A phenylalanine on a surface loop marked the site on the target, a thiol-disulfide isomerase and thioredoxin from Peptoniphilus. Around it lay helical side chains and a strand carrying both charged and aromatic residues. The binder was an antibody Fv. All structures and effects of mutation described here were inferred by computation, and none was measured.

Target sequence: MRNLQKIESFILENKYVLLYFGTETCSVCHGLKPQVQKLLSEYPMIKEKFIWVDDISEIRGQFQLFTFPVLIMYVEGKEFFRMARFVPIVELKEKLDRIMELSN

Starting antibody: VH: QVQLLESGGKLVKPGGSLRLSCAASGFTFSDYPMIWIRQAPGKGLEWISYIEPLGGLKIYADSLMGRFTISRDNAKNSLYLQMNSLRTEDTAVYYCARFGLIKSGPGNIAFAYDHWGQGTLVTVSS VL: DIVMTQSPLSLPVTPGEPASISCRSSQSLQTFLGKQLLEWYLQKPGQSPQLLIYLASNRYSGVPDRFSGSGSGTDFTLKISRVEAEDAGVYYCMQGLSQKSTFGGGTKVEIK

The predicted pose of the binder on its target:
Amino acid sequence: MRNLQKIESFILENKYVLLYFGTETCSVCHGLKPQVQKLLSEYPMIKEKFIWVDDISEIRGQFQLFTFPVLIMYVEGKEFFRMARFVPIVELKEKLDRIMELSN
Amino acid sequence: QVQLLESGGKLVKPGGSLRLSCAASGFTFSDYPMIWIRQAPGKGLEWISYIEPLGGLKIYADSLMGRFTISRDNAKNSLYLQMNSLRTEDTAVYYCARFGLIKSGPGNIAFAYDHWGQGTLVTVSS
Amino acid sequence: DIVMTQSPLSLPVTPGEPASISCRSSQSLQTFLGKQLLEWYLQKPGQSPQLLIYLASNRYSGVPDRFSGSGSGTDFTLKISRVEAEDAGVYYCMQGLSQKSTFGGGTKVEIK
């Protein structure tokens, strides 16, 4: 299965999906990842996937990735929000809490 | 009010160099990717270069053959295009544009060139 | 690169009549989740381009509802239900799927 098709299936097969995009050379991406992982441990219903993207990749166009890191939240296959470059954990938590609140 | 203003266009001879500027105001410049697009006289639009918000990733049209360099100074809210080894086919109006995120609900989130400058004319002629 | 082909090249229109512009891409502009990464821009005489339509069919803020976009995959259409004098200009489609955006060749709409 190609990587793009695998990501597509992941988004469509899970109700709540958070994708985290970064690049190998992005030090902010590497530093932010463990903070996002820690936050997401509070949300076991959210399925996450961390994706490192090459400079030339079909994934960049498919997801419209123009800077890094990028976090994209999907609910039932639809993009609800994205955050890019600077991702304050408090703001991310607030957005996730609002989605969980509206789903209940 | 979002405003973009290009400057620096003038007549230059083939082989010469020129630096274009784009002054931004009315928005947080460092939050947005920026683009240069050109239009030769009587011709269509040609995307030529992209720079991410913090200046790391830069992408160029193959037609430039490495002759142009995009840069930005976020402290001065300014975008630049350094043009070297100019050719007659580089004659065009050069536009800067903001690559903005547009949202109208779940599933309707996209990027587009939502604001353009007025353009600056570069003429390359003997 | 993704090639964008527009037709017609020139479209003279009487005020109040409809207009239709075609745009075709050399490959599908549909993302795996169904977004159509196709945009329409208008360049009025003496002006810089302005955004009209994004995601193939969504009108940008302030764009009159006489403009409508449609299509998917490789075939897209912009329609103006009743052309007005201020609609004169060159219309460009653009694909946003590639990191290197490409524009169609343009369609000049002239008011007769």

Antibody residues are marked HC (heavy chain) or LC (light chain) and numbered sequentially along each chain; unmarked residues belong to the target. Each mutant was compared with the baseline, the best design up to that point.

## HC Pro53Arg

HC Pro53, in CDR-H2, packed against Thr67. With arginine there, predicted binding deteriorated sharply. No reliable complex emerged, so the cause was uncertain, but a long cation may have been unwelcome near Arg85, or the loop may have needed proline's rigidity.

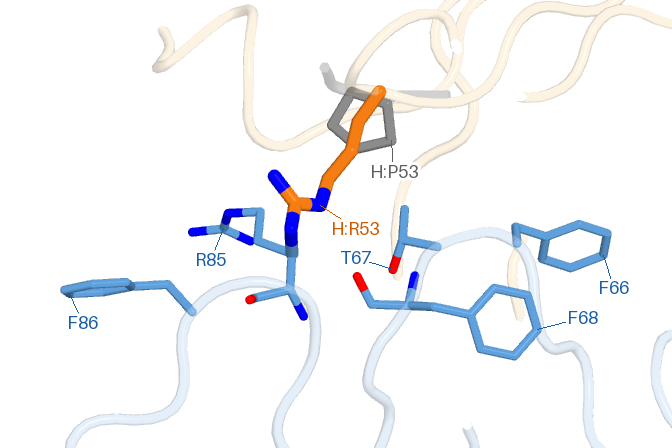
HC Pro53Arg near Thr67 and Arg85, with the old side chain in gray, the new one in orange and target residues in blue. Here and below, any dashes link polar atoms that lie close in one sampled model; the text counts only contacts that most of the models share.

## LC Gln99Asp

LC Gln99, in CDR-L3, lay against Arg60. The aspartate mutant was predicted to bind about as well as the baseline. The shorter side chain only grazed Arg60, and no salt bridge formed despite the opposite charges.

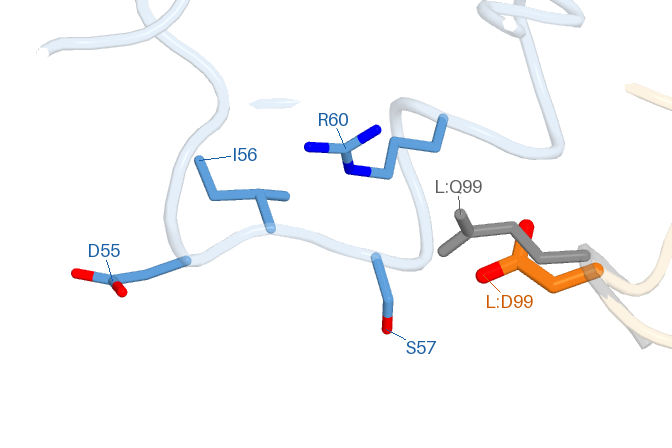
LC Gln99Asp beside Arg60.

## HC Phe111Tyr

HC Phe111, in CDR-H3, packed against Gln64 and Phe66. Tyrosine improved modelled engagement of the target, and this mutant became the baseline. The ring kept both partners, while HC Pro106 gained contact with Lys78. The hydroxyl may have suited the partly polar surroundings, although it had no evident hydrogen-bond partner.

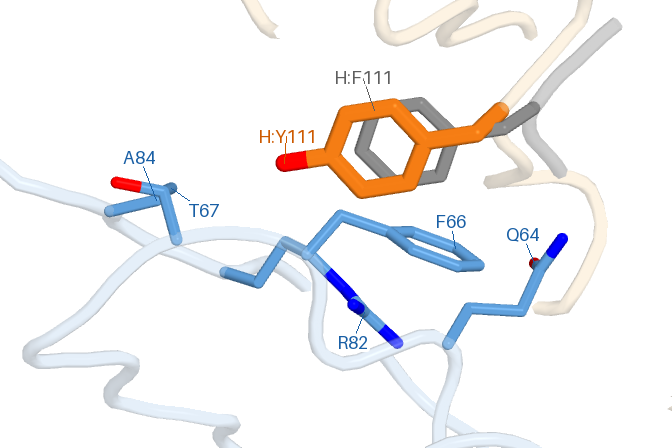
HC Phe111Tyr beside Gln64 and Phe66.

## HC Leu101Val

HC Leu101, also in CDR-H3, rested on Arg82. With valine, predicted affinity fell. The residue no longer held any consistent contact with the target, probably because it was too short to reach the arginine, and HC Pro106 left Lys78.

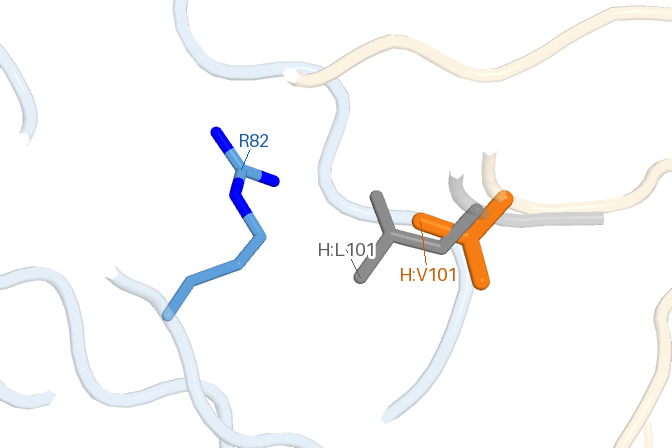
HC Leu101Val beside Arg82.

## HC Ile109Phe

In the baseline, HC Ile109 of CDR-H3 packed against Glu79 and Arg82. After its replacement by phenylalanine, the modelled complex showed impaired binding. The ring kept Glu79 but exchanged Arg82 for Phe81; HC Leu57 gained Asp55 and HC Pro106 lost Lys78. The extra bulk may have shifted the loop along the strand.

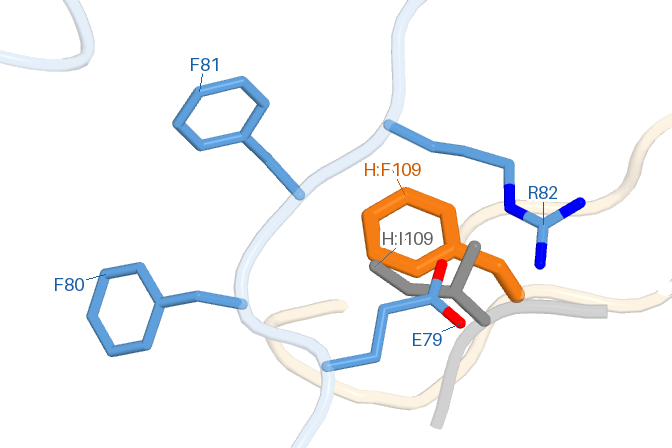
HC Ile109Phe beside Glu79, Phe81 and Arg82.

## LC Leu33Phe

LC Leu33, in CDR-L1, sat in a hydrophobic patch formed by Ile11, Leu12 and Tyr74. Bearing phenylalanine, the antibody was expected to bind less strongly. The ring touched Glu8, Ile11 and Phe63 but lost Leu12 and Tyr74, suggesting that it could not settle where leucine had fitted.

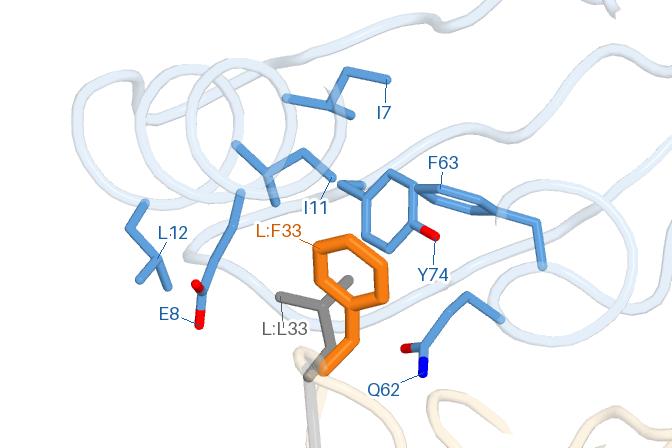
LC Leu33Phe among Glu8, Ile11, Leu12, Phe63 and Tyr74.

## HC Gly107Ile

HC Gly107, in CDR-H3, made a backbone-to-backbone hydrogen bond with Glu79. On mutation to isoleucine, computed binding deteriorated. The bond disappeared, leaving only a glancing contact, and the same shifts at HC Leu57 and HC Pro106 recurred. A side chain probably hindered the close approach that glycine allowed.

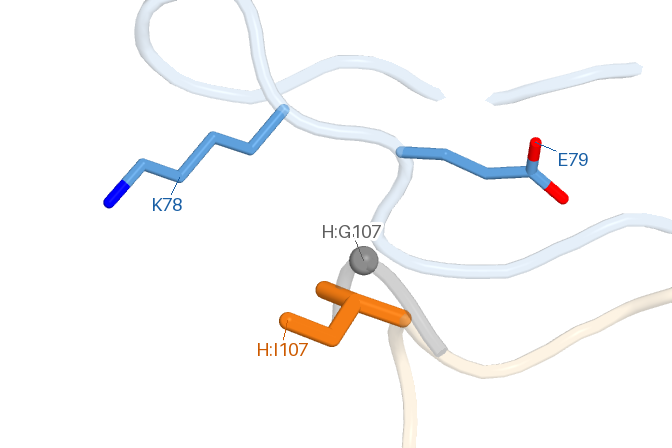
HC Gly107Ile beside Lys78 and Glu79.

## HC Glu52Asp

HC Glu52, in CDR-H2, only brushed Phe66. The aspartate mutant was predicted to bind about equally well. Its contact was just as slight, so shortening the acid evidently cost little. HC Pro106 lost Lys78 here too, suggesting that this contact alone did not decide outcomes.

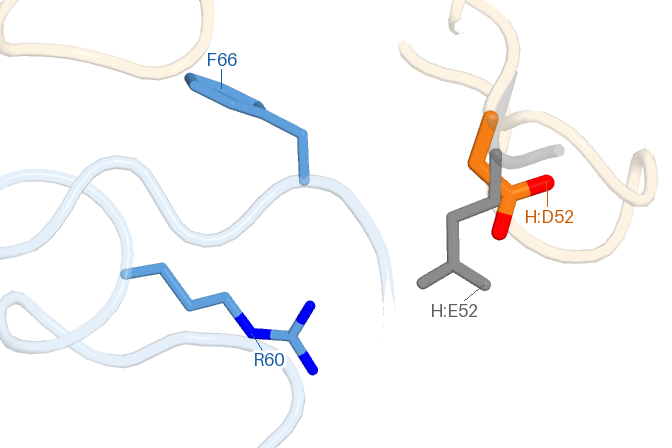
HC Glu52Asp near Arg60 and Phe66.

## HC Tyr111Ser

HC Tyr111 lay against Gln64 and Phe66. Serine reduced modelled engagement relative to the baseline. It still touched Phe66 but lost Gln64. A hydroxyl alone was apparently insufficient without a ring to span both residues.

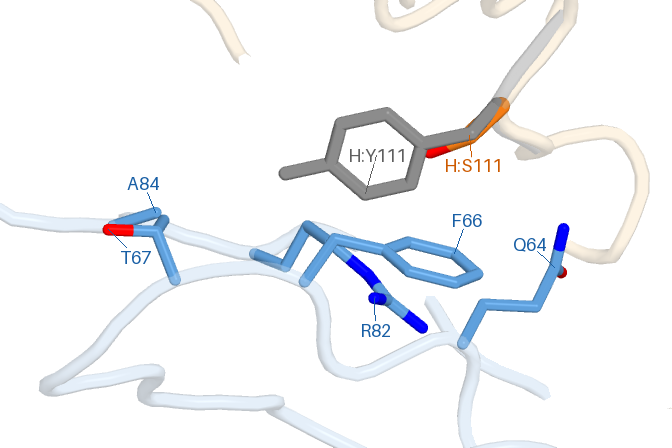
HC Tyr111Ser beside Gln64 and Phe66.

## HC Ser30Thr

HC Ser30, in CDR-H1, hydrogen-bonded to Arg85 through its backbone. With threonine, predicted affinity stayed about where it was. The bond persisted, as was reasonable for an interaction that did not use the side chain.

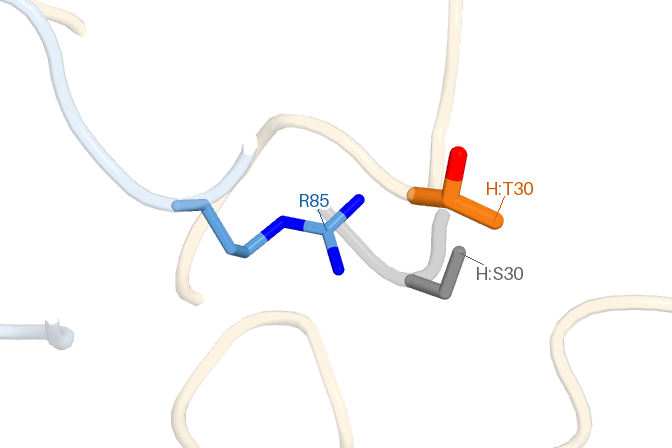
HC Ser30Thr beside Arg85.

## HC Gly107Lys

Lysine was next placed at HC Gly107, the backbone partner of Glu79. The modelled complex showed impaired binding. The hydrogen bond was again lost, and the lysine lay against the like-charged Lys78, which HC Pro106 no longer touched. LC Phe32 gained Ile11. Repulsion may have contributed, but the similar result with isoleucine pointed to the loss of glycine itself.

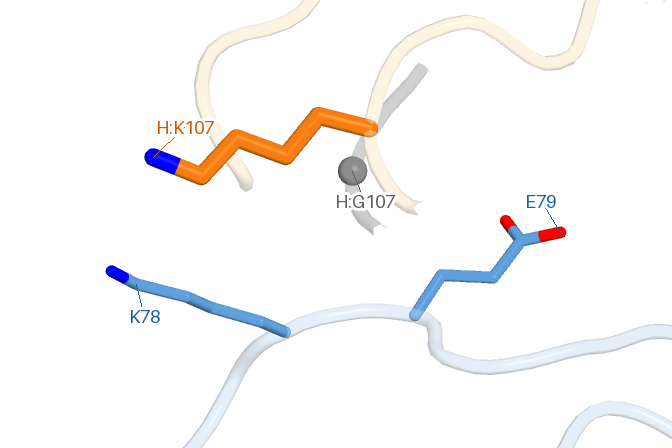
HC Gly107Lys beside Lys78 and Glu79.

## HC Leu101Phe

HC Leu101, which packed on Arg82, was changed to phenylalanine. The antibody was expected to bind with essentially unchanged strength. The ring retained Arg82, although HC Pro106 lost Lys78. Taken with the valine mutant, this suggested that reach mattered more than exact shape.

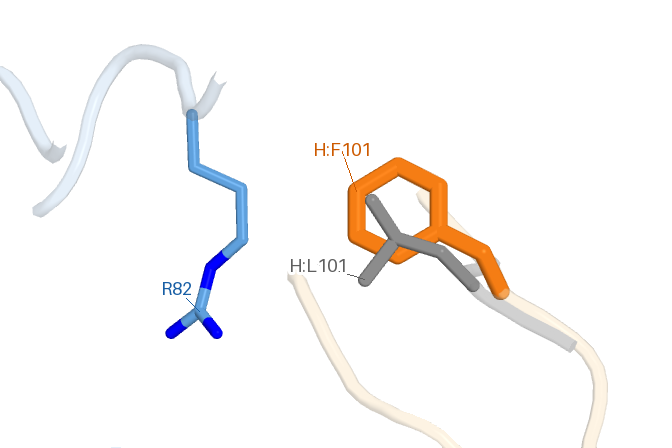
HC Leu101Phe beside Arg82.

## HC Leu54Gln

HC Leu54, in CDR-H2, packed against Arg85. With glutamine, predicted binding held steady. The polar side chain made the same contact, implying that leucine's hydrophobicity had contributed little.

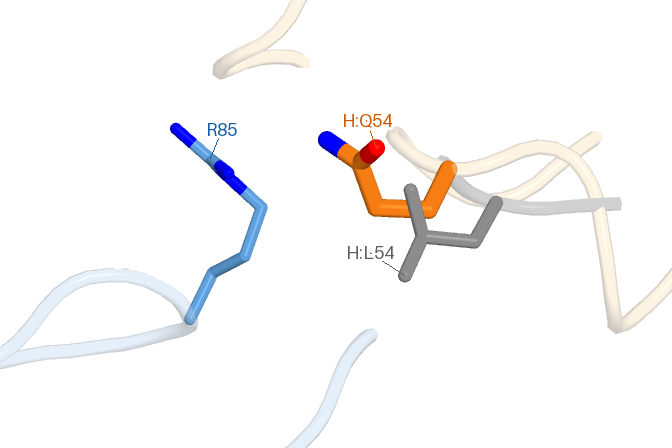
HC Leu54Gln beside Arg85.

## LC Leu97Lys

LC Leu97, in CDR-L3, lightly touched Gly61 and Gln62. The lysine mutant was predicted to bind about as well as the baseline. Lysine only skimmed Gln62, consistent with a peripheral position. Elsewhere, HC Pro53 exchanged Arg85 for Phe66, LC Gln99 left Arg60, and HC Tyr50 lost its hydrogen bond to the Phe66 backbone, all without evident net cost.

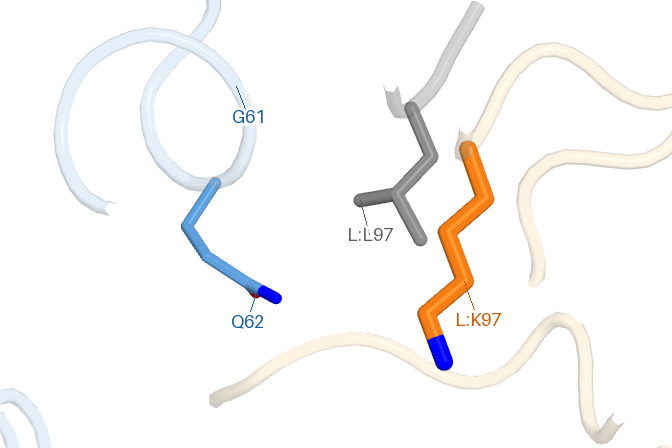
LC Leu97Lys near Gly61 and Gln62.

## HC Leu54Gly

HC Leu54, resting on Arg85, was reduced to glycine. Modelled engagement improved, and the mutant became the baseline. Glycine scarcely touched Arg85, and the salt bridge between HC Asp31 and Arg85 was lost, so the contacts did not explain the gain. Glycine may have permitted a loop conformation unavailable to leucine or glutamine.

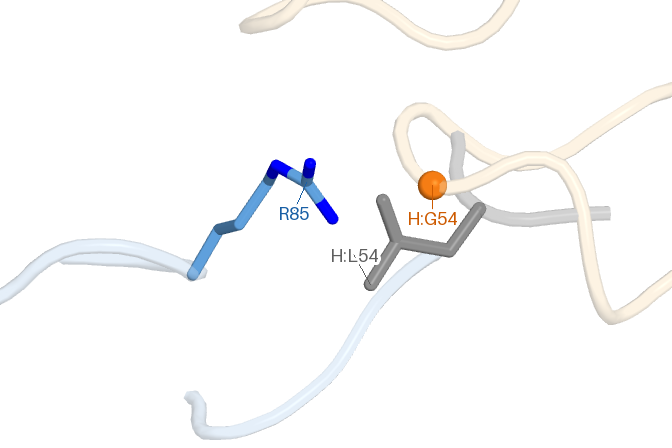
HC Leu54Gly beside Arg85.

## HC Tyr50Thr

HC Tyr50, in CDR-H2, packed on Phe66 and hydrogen-bonded to its backbone. With threonine, predicted affinity rose, and this mutant became the baseline. Threonine made no lasting target contact, but LC Gln99 now packed on Phe66 and hydrogen-bonded to the Leu65 backbone, while LC Leu97 settled against Gln62. Removing the large ring probably let CDR-L3 close in on the target loop.

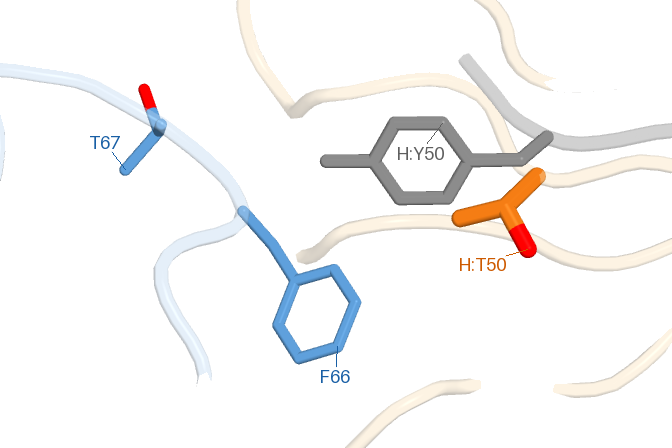
HC Tyr50Thr near Phe66 and Thr67.

## LC Phe32Arg

LC Phe32, in CDR-L1, packed against Leu4, Glu8, Ile11, Gln62 and Phe63, and its backbone hydrogen-bonded to Gln62. With arginine, the modelled complex showed roughly unchanged binding, so the baseline stood. Arginine kept the backbone bond and the packing on Leu4 and Glu8, and formed a salt bridge with Glu8, while LC Leu33 picked up Phe63. These gains seemingly offset the ring's lost packing.

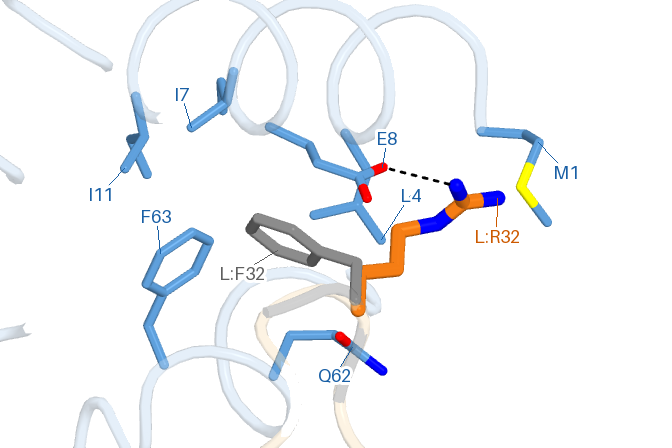
LC Phe32Arg among Leu4, Glu8, Ile11, Gln62 and Phe63.

## What the target favored

The best design carried HC Phe111Tyr, HC Leu54Gly and HC Tyr50Thr. It was predicted to bind far better than the starting antibody, with moderate confidence in the modelled interface.

Final antibody: VH: QVQLLESGGKLVKPGGSLRLSCAASGFTFSDYPMIWIRQAPGKGLEWISTIEPGGGLKIYADSLMGRFTISRDNAKNSLYLQMNSLRTEDTAVYYCARFGLIKSGPGNIAYAYDHWGQGTLVTVSS VL: DIVMTQSPLSLPVTPGEPASISCRSSQSLQTFLGKQLLEWYLQKPGQSPQLLIYLASNRYSGVPDRFSGSGSGTDFTLKISRVEAEDAGVYYCMQGLSQKSTFGGGTKVEIK

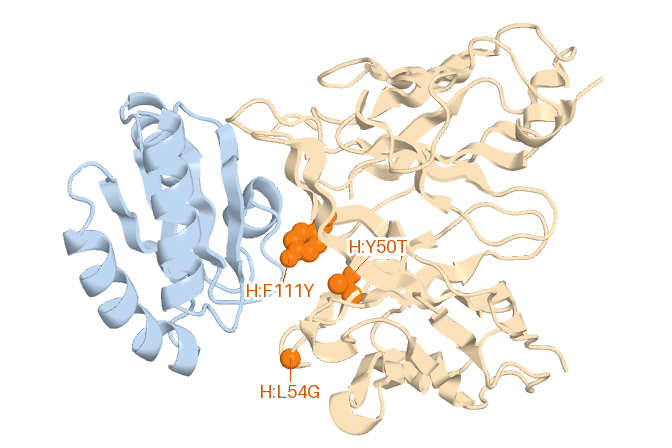
The final complex, with the target in pale blue, the antibody in pale orange and the side chains that differ from the start as orange spheres.

The predictions favored an aromatic ring at HC 111, preferably tyrosine, across Gln64 and Phe66. They favored threonine over tyrosine at HC 50, which apparently left room for LC Gln99 to reach Phe66 and the Leu65 backbone. In CDR-H2, they also favored proline at HC 53 against Thr67 and, for less clear reasons, glycine at HC 54.

Along the target strand, the models preferred glycine at HC 107 for backbone pairing with Glu79, isoleucine at HC 109, and enough length at HC 101 to reach Arg82. The patch of Ile11, Leu12 and Tyr74 suited leucine at LC 33, whereas LC 32 accepted either phenylalanine or arginine.

The predictions argued most strongly against arginine at HC 53, and also against side chains at HC 107, phenylalanine at HC 109 or LC 33, and shortening HC 101 or HC 111. None of the added charges improved predicted binding, even where a salt bridge formed.